Engineer: The target is a bacterial RapZ C-terminal domain-containing protein, with this sequence: MEIIKNGTGRLRVTLFSFGFKHGHPEADLVWDVRFLPNPYWVPALKEYSGLEQEVARYVLDNEAGQEFLRLVEPLVQFTLNHHHRAKREMIRLAIGCTGGRHRSVAVTEFLGRALARRDYCVEVFHRDIDKR

The starting minibinder is: QSREELLEIADEAFQILNQKLDEYMEEDEDGEEEKTEEFKLLRKLGEALQDALQTKNLDNLKLSKSGNTKIVEFEGRRYILSVEDGKAVVTIEQ

Computed backbone of the complex, before any changes:
């Protein structure tokens, strides 16, 4: 017997980026990624966001970034798996850096892609991407 | 010191500098800090440290440490980096 619930029968995952200078988020899990290289002070990258491939490479294509991604992805999947099995309805995961435009955006985009094909309903947004 | 130890010092120095840049970002209301000579020097040092860490090439850096203080010589200047009371402290000497 297959029980079909309404459109909210799956774990709802809200995954978003934020900037600490713009206020702490309301979230169940918060991950501070300010240890990643800060592209804000690089003139060629400052005007872009973590949505741009060149910014994402600067932030993540280094030893610390690659190790972080290797560790955080399975940890997040493990965590969400167990909340899903416990029949939780929703979990909010926030990724933060200082301005919320570069490092946190890049990490959030990576995790959003990694989670996209699971049994979760994943919403991705970038809270502070257009702020100064 | 071994190459591995020097790379560790470079990484620690880079992390302190990265924190200093975040502190500038939180404190700089008008973007005026970006125009100071100090900021420009620290930006160049950050680029050099990151390049050295990615390529494993330390040829343009002289690195040492004393306790929690990291000392970097780069382009004729001596940079002294530490974290004091949770804040990045950077001193530039000739």
């Amino acid at each position: 017997m297959e029980i079909i619930k309404n459109g909210t029968g799956r774990l709802r995952v809200t995954l978003f980026s934020f900037g600490f200078k713009h206020g702490h988020p309301e979230a169940d899990l918060v991950w501070d990624v300010r240890f990643l290289p800060n592209p804000y002070w690089v003139p060629a990258l400052k005007e872009y966001s973590g949505l741009e491939q060149e910014v994402a490479r600067y932030v993540l294509d280094n030893e610390a970034g690659q190790e972080f991604l290797r560790l955080v992805e399975p940890l997040v999947q493990f965590t969400l798996n167990h909340h899903h099995r416990a029949k939780r309805e929703m979990i909010r995961l926030a990724i933060g850096c200082t301005g919320g435009r570069h490092r946190s955006v890049a990490v959030t985009e990576f995790l959003g892609r990694a989670l996209a094909r699971r049994d979760y309903c994943v919403e991705v947004f970038h809270r502070d991407i257009d702020k100064r | 010191q071994s190459r591995e130890e020097l790379l560790e010092i470079a990484d620690e120095a880079f992390q302190i500098l990265n924190q200093k840049l975040d502190e500038y970002m939180e404190e700089d209301e008008d973007g005026e800090e970006e125009k100071t000579e100090e900021f420009k020097l620290l930006r160049k040092l950050g680029e050099a440290l990151q390049d050295a860490l990615q390529t494993k090439n330390l040829d343009n850096l002289k690195l040492s440490k004393s306790g929690n203080t990291k000392i970097v010589e780069f382009e004729g200047r001596r940079y002294i980096l530490s974290v004091e009371d949770g804040k990045a402290v950077v001193t530039i000497e000739q």

Analyst: All structures and binding effects here are computed estimates, untested by experiment.

Engineer: The first round is p.Asn18Phe. In binder helix 1, Asn18 hydrogen-bonds to the backbone of target Arg34, Leu36 and Asn38 and rests against Pro37. Does binding go down?

Analyst: Yes, predicted binding falls sharply, and no reliable pose emerges. A bulky ring cannot replace the amide's hydrogen bonds and probably crowds the target loop. The starting design remains the reference, our best so far.

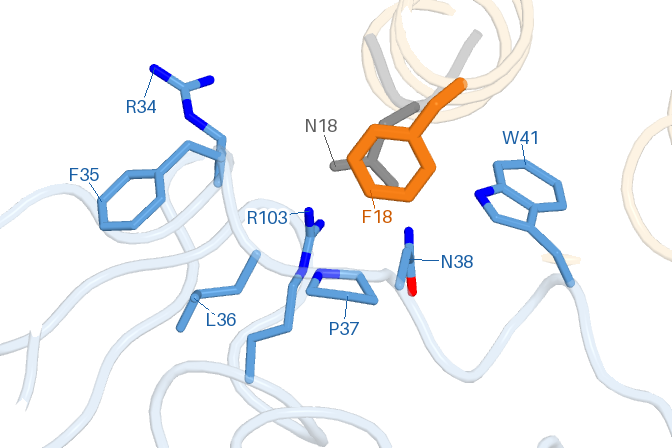
The p.Asn18Phe swap near target Arg34 to Asn38, with the old side chain gray, the new one orange and target residues blue. Each close-up shows one of several predicted models, with close polar atoms joined by dashes; a bond that most other predictions lack is treated as absent in the text.

Engineer: Met25, also in helix 1, lies against target Tyr40 and Thr98, and its backbone bonds to target Lys21. Is p.Met25Glu predicted to be the better binder?

Analyst: Yes, predicted better, and it becomes the reference. Glu25 keeps those contacts and adds packing on target Trp41, a hydrogen bond to Asn38 and a salt bridge with Arg103. It seems long enough to pack while bringing its charge to the arginine.

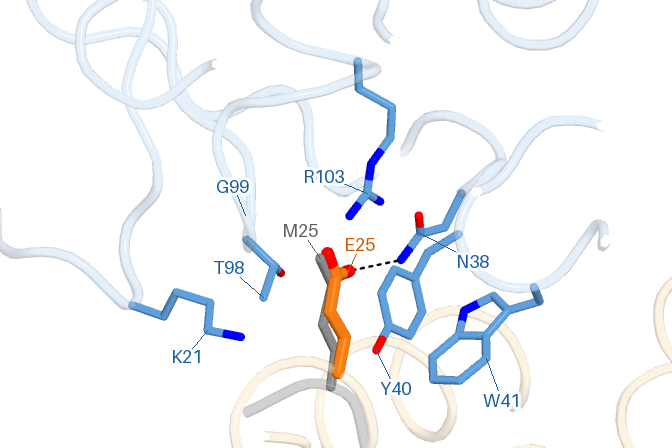
The p.Met25Glu swap near target Asn38, Tyr40 and Arg103.

Engineer: Does p.Gln15Ile/p.Glu25Asp undermine the reference? In helix 1, Gln15 bonds to the backbone of target Phe35, and Glu25 makes the contacts just described.

Analyst: Yes, severely, in the prediction. Ile15 finds no stable partner. The shorter Asp25 forms a salt bridge with target Lys21 but loses Asn38, Trp41 and Arg103. Either swap could be responsible, and neither is kept.

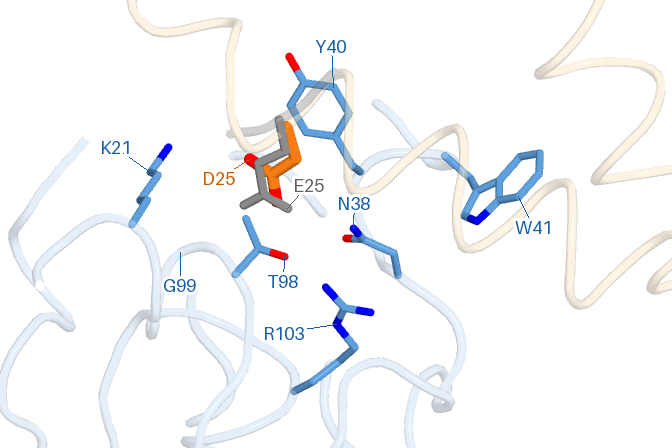
The p.Glu25Asp swap near target Lys21, Asn38 and Arg103.

Engineer: Gly31, in a binder loop, only grazes target Tyr40 and Lys46. Characterise the effect of p.Gly31Glu.

Analyst: Neutral: modelled binding is about the same. Glu31 makes no lasting contact, suggesting its charge goes unused. The reference stands.

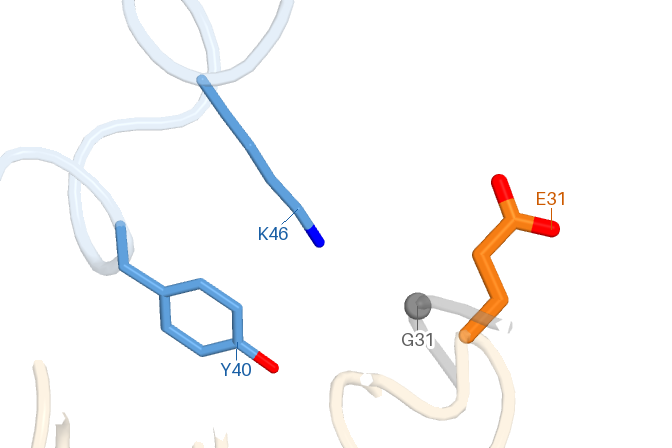
The p.Gly31Glu swap near target Tyr40 and Lys46.

Engineer: Asp22, in helix 1, hydrogen-bonds to target Asn38 and Thr98 and forms a salt bridge with Arg103. After p.Asp22Lys, does binding drop?

Analyst: Yes, a steep drop is predicted, with no dependable pose. Lysine likely brings positive charge up against the arginine while removing the hydrogen-bond acceptors. Asp22 stays.

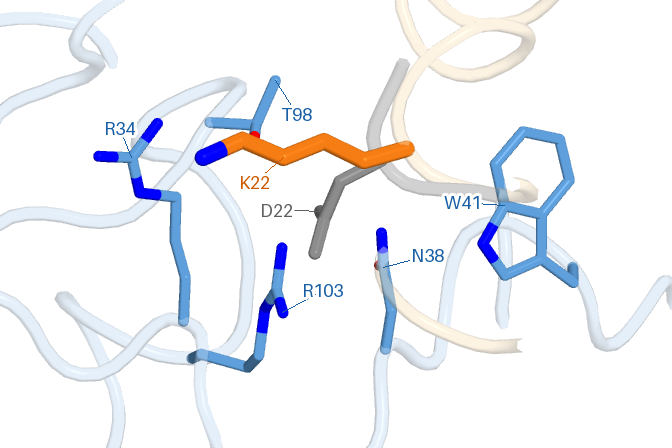
The p.Asp22Lys variant laid onto the earlier pose, near target Asn38, Thr98 and Arg103.

Engineer: Is p.Glu25Ile expected to bind better? It replaces the glutamate that reaches target Asn38, Trp41 and Arg103.

Analyst: No, it is predicted worse, so Glu25 stays. Ile25 retains target Lys21, Tyr40 and Thr98 but loses those three. A shorter, branched hydrocarbon apparently lacks the reach, and it offers no polar tip.

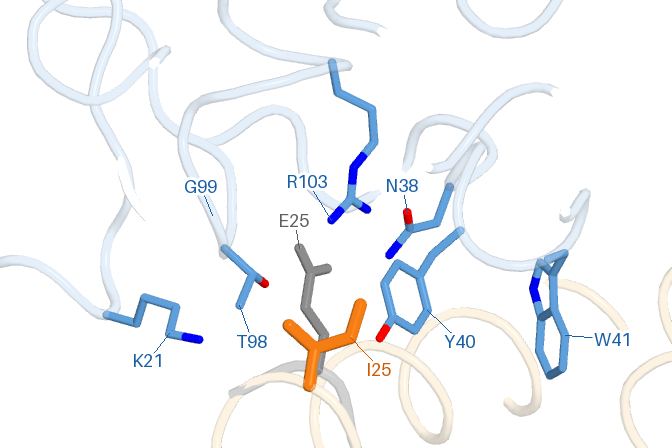
The p.Glu25Ile swap near target Tyr40, Thr98 and Arg103.

Engineer: Does p.Glu25Ser, replacing that same packed, salt-bridged glutamate, undercut the reference?

Analyst: Yes, heavily, by the prediction, and it is discarded. Ser25 just brushes target Lys21 and Thr98. It is probably too small to supply either the packing or the polar links.

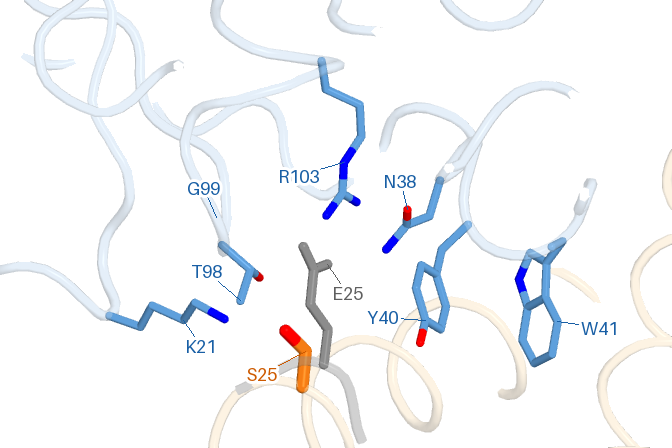
The p.Glu25Ser swap near target Lys21, Tyr40 and Thr98.

Engineer: Characterise p.Asn18Ala, at the residue that bonds to the backbone of target Arg34, Leu36 and Asn38.

Analyst: Unfavourable: predicted binding suffers, and Asn18 stays. Ala18 holds no contact and the pose shifts, separating binder Phe14 from target Pro37, and binder Gln15 from target Phe35. The amide appears to position the helix.

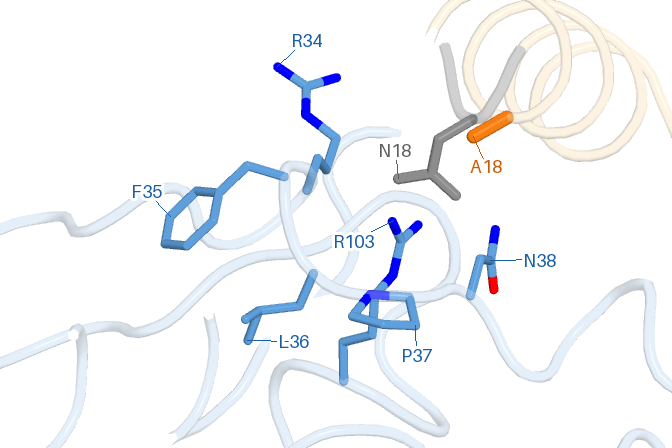
The p.Asn18Ala swap near target Arg34, Leu36 and Asn38.

Engineer: Binder Leu21, in helix 1, sits against target Trp41. Does p.Leu21Gly lower binding?

Analyst: No, predicted binding rises instead, making this the reference. Gly21 itself hardly meets the target, but the backbone of binder Leu17 now bonds to target Trp41, and binder Lys20 packs against that ring. Removing the side chain may let the tryptophan settle closer, although binder Gln50 loses its bond to target Tyr58.

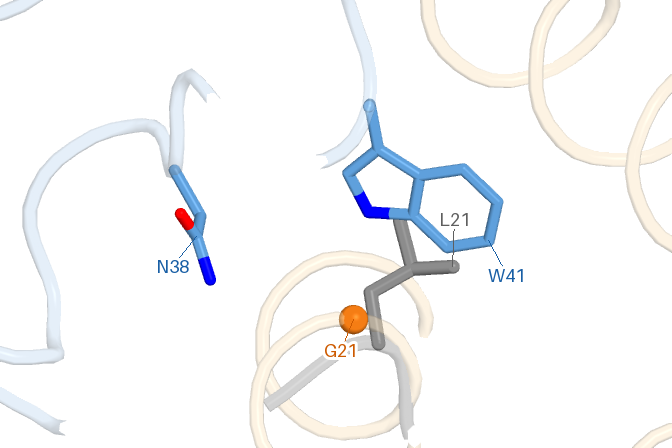
The p.Leu21Gly swap near target Asn38 and Trp41.

Engineer: Binder Gly46, in helix 2, has no stable target contact. Is p.Gly46Tyr predicted to bind better?

Analyst: Yes, predicted better, and it is carried forward. Tyr46 packs against target Trp41 and hydrogen-bonds to the backbone of Asn38, while binder Gln50 regains its bond to target Tyr58. A ring with a hydroxyl plausibly fills a gap bordered by both aromatic and polar groups.

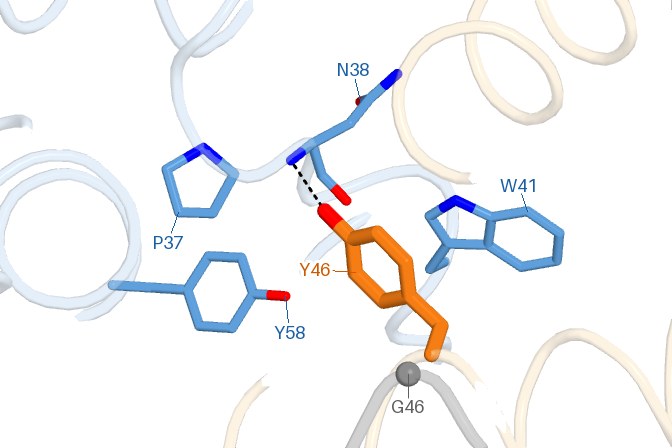
The p.Gly46Tyr swap near target Asn38, Trp41 and Tyr58.

Engineer: Asp30, in a binder loop, only skims target Arg132. Does p.Asp30Glu undermine the reference?

Analyst: No, it keeps pace in the prediction, without being adopted. Glu30 gains no steady partner despite its extra length, so this position seems peripheral.

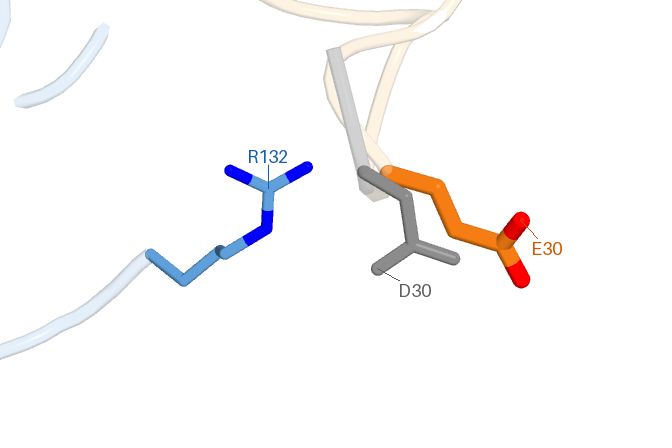
The p.Asp30Glu swap near target Arg132.

Engineer: Characterise p.Leu17Ile/p.Glu25Met. In helix 1, Leu17 bonds to target Trp41 through its backbone, while Glu25 contacts target Lys21, Asn38, Tyr40, Thr98 and Arg103.

Analyst: Favourable: predicted binding improves, and both swaps enter the reference. Ile17 keeps the backbone bond and also packs on Trp41. Met25 gives up Asn38 and Arg103 but holds the rest, and binder Glu26 gains a salt bridge with target Arg34. Neither swap can be credited alone. Methionine trailed glutamate earlier, so either Ile17 compensates or the changed surroundings suit methionine.

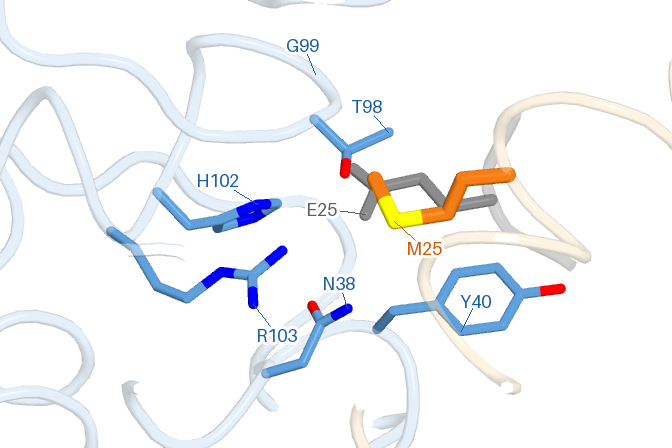
The p.Glu25Met swap near target Tyr40, Thr98 and Arg103.

Engineer: Glu47, in binder helix 2, makes no persistent target contact. Does binding fall with p.Glu47Val?

Analyst: No, it is predicted to stay level. Val47 does not engage the target either, which probably explains the tolerance. The reference keeps Glu47.

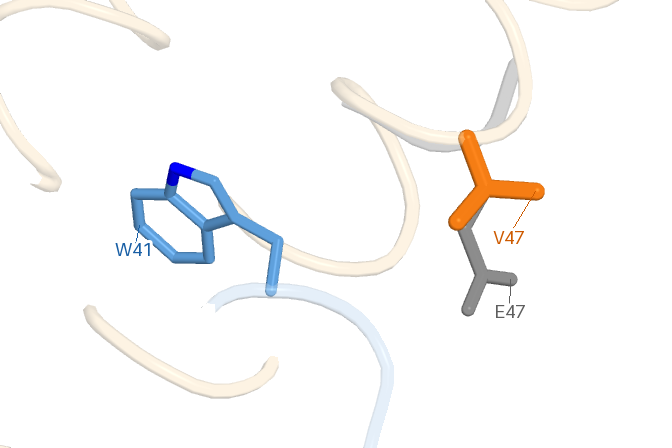
The p.Glu47Val swap near target Trp41.

Engineer: Asn18 still bonds to the backbone of target Arg34, Leu36 and Asn38. Is p.Asn18Ser the better predicted binder?

Analyst: No, it is predicted far worse and is dropped. Ser18 only glances off those residues. A short hydroxyl presumably cannot span backbone groups as an amide does, with its separate donor and acceptor.

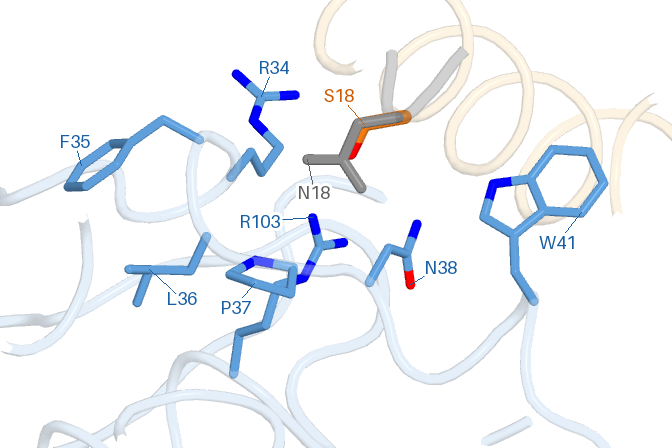
The p.Asn18Ser swap near target Arg34, Leu36 and Asn38.

Engineer: In helix 1, Gly21 lightly touches target Asn38, Tyr40 and Trp41, and Tyr24 packs on both rings. Does p.Gly21Tyr/p.Tyr24Val undermine the reference?

Analyst: Yes, modelled binding is much weaker, so neither is kept. Both new residues touch target Trp41, but position 24 loses target Tyr40 and binder Ile17 loses Trp41 altogether. Tyr21 may crowd the tryptophan, or Val24 may be too small; this round cannot separate the two.

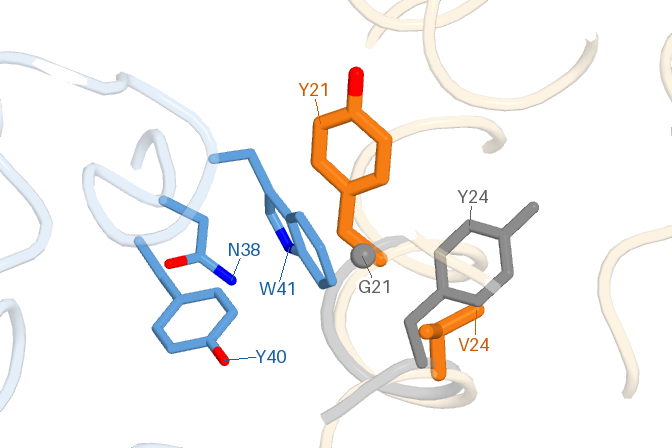
The p.Gly21Tyr/p.Tyr24Val swaps near target Asn38, Tyr40 and Trp41.

Engineer: Characterise p.Asp22Tyr. Asp22 now lies against target Arg34, alongside its links to Asn38, Thr98 and Arg103.

Analyst: Strongly unfavourable in the prediction, with no trustworthy pose. A large neutral ring likely fits poorly where a compact carboxylate meets arginine. The reference is unchanged.

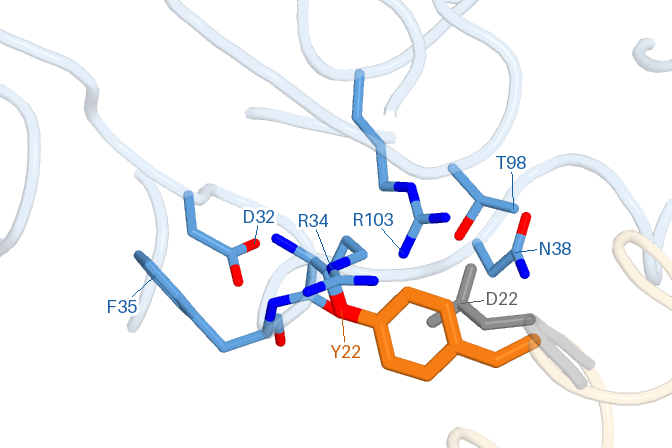
The p.Asp22Tyr swap near target Arg34, Asn38, Thr98 and Arg103.

Engineer: With p.Asp22Thr replacing that same salt-bridging aspartate, does binding decline?

Analyst: Yes, predicted binding declines greatly, and Asp22 stays. Thr22 holds target Thr98 but loses Arg34, Asn38 and Arg103, and binder Asn18 also loses its bond to target Asn38. Being small and polar seems insufficient without the carboxylate.

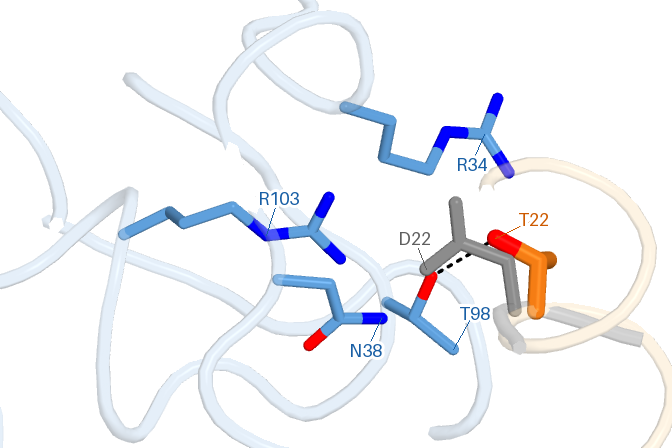
The p.Asp22Thr swap near target Asn38, Thr98 and Arg103.

Engineer: Glu26, in helix 1, forms a salt bridge with target Arg34 and leans on Thr98. Is p.Glu26Gln predicted to bind better?

Analyst: No, predicted comparable, so the reference stands. Gln26 trades those contacts for packing on target Lys21, suggesting this salt bridge is dispensable.

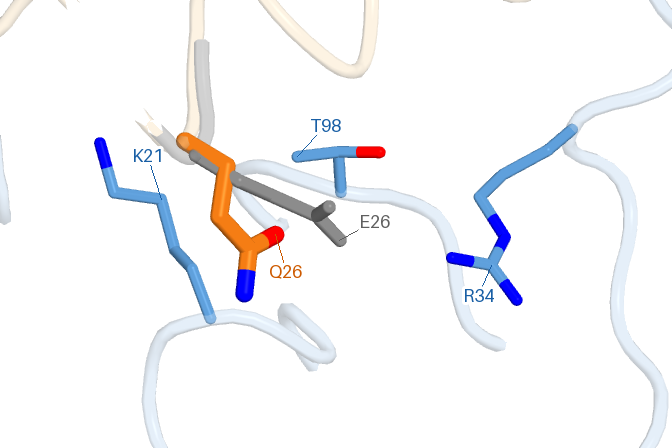
The p.Glu26Gln swap near target Lys21, Arg34 and Thr98.

Engineer: Does p.Glu26Leu, at the same contact with target Arg34 and Thr98, undermine the reference?

Analyst: No, predicted binding holds steady, and Glu26 is retained. Leu26 rests against target Lys21 and Thr98. Packing may offset the lost charge, or the position may simply contribute little.

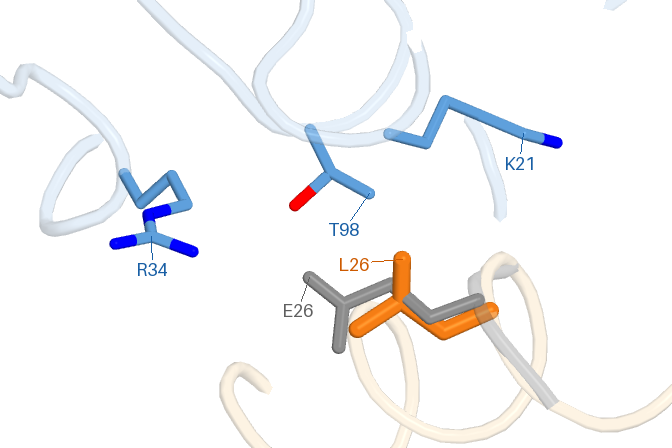
The p.Glu26Leu swap near target Lys21, Arg34 and Thr98.

Engineer: Which design is best overall?

Analyst: The one carrying p.Leu17Ile/p.Leu21Gly/p.Gly46Tyr, with position 25 back at methionine. It is predicted to bind far better than the start, with a confidently modelled interface.

Its sequence is: QSREELLEIADEAFQIINQKGDEYMEEDEDGEEEKTEEFKLLRKLYEALQDALQTKNLDNLKLSKSGNTKIVEFEGRRYILSVEDGKAVVTIEQ

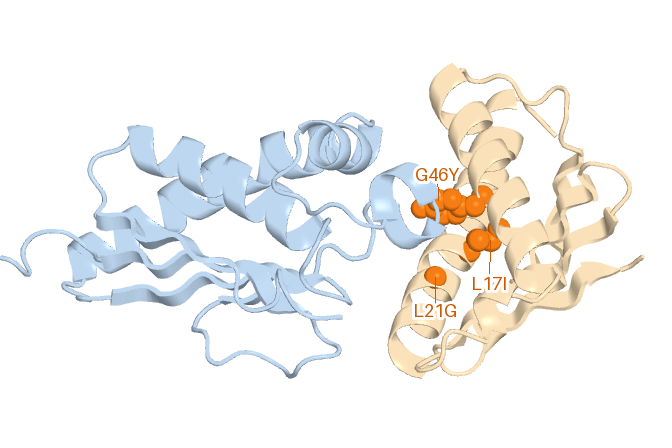
The final complex, with the target pale blue, the binder pale orange and side chains that differ from the start as orange spheres.

Engineer: What does this target want from a binder?

Analyst: The predictions favor two polar anchors on helix 1: Asn18, whose amide meets the backbone of target Arg34, Leu36 and Asn38, and Asp22, whose carboxylate meets target Asn38, Thr98 and Arg103. Every replacement tried at either position lowers predicted binding.

They also favor surrounding target Tyr40 and Trp41. Binder Gly21 appears to leave room for the tryptophan, and Tyr46 adds ring packing and a hydrogen bond. Ile17 and Tyr24 pack here too, though neither was varied alone. Position 25 suits a long, unbranched side chain, glutamate or methionine, against target Tyr40 and Thr98.

Binder positions 26, 30, 31 and 47 tolerate the swaps tried, without predicted gain. The predictions argue against altering Asn18 or Asp22, putting short or branched residues at 25, and pairing bulk at 21 with loss of the ring at 24.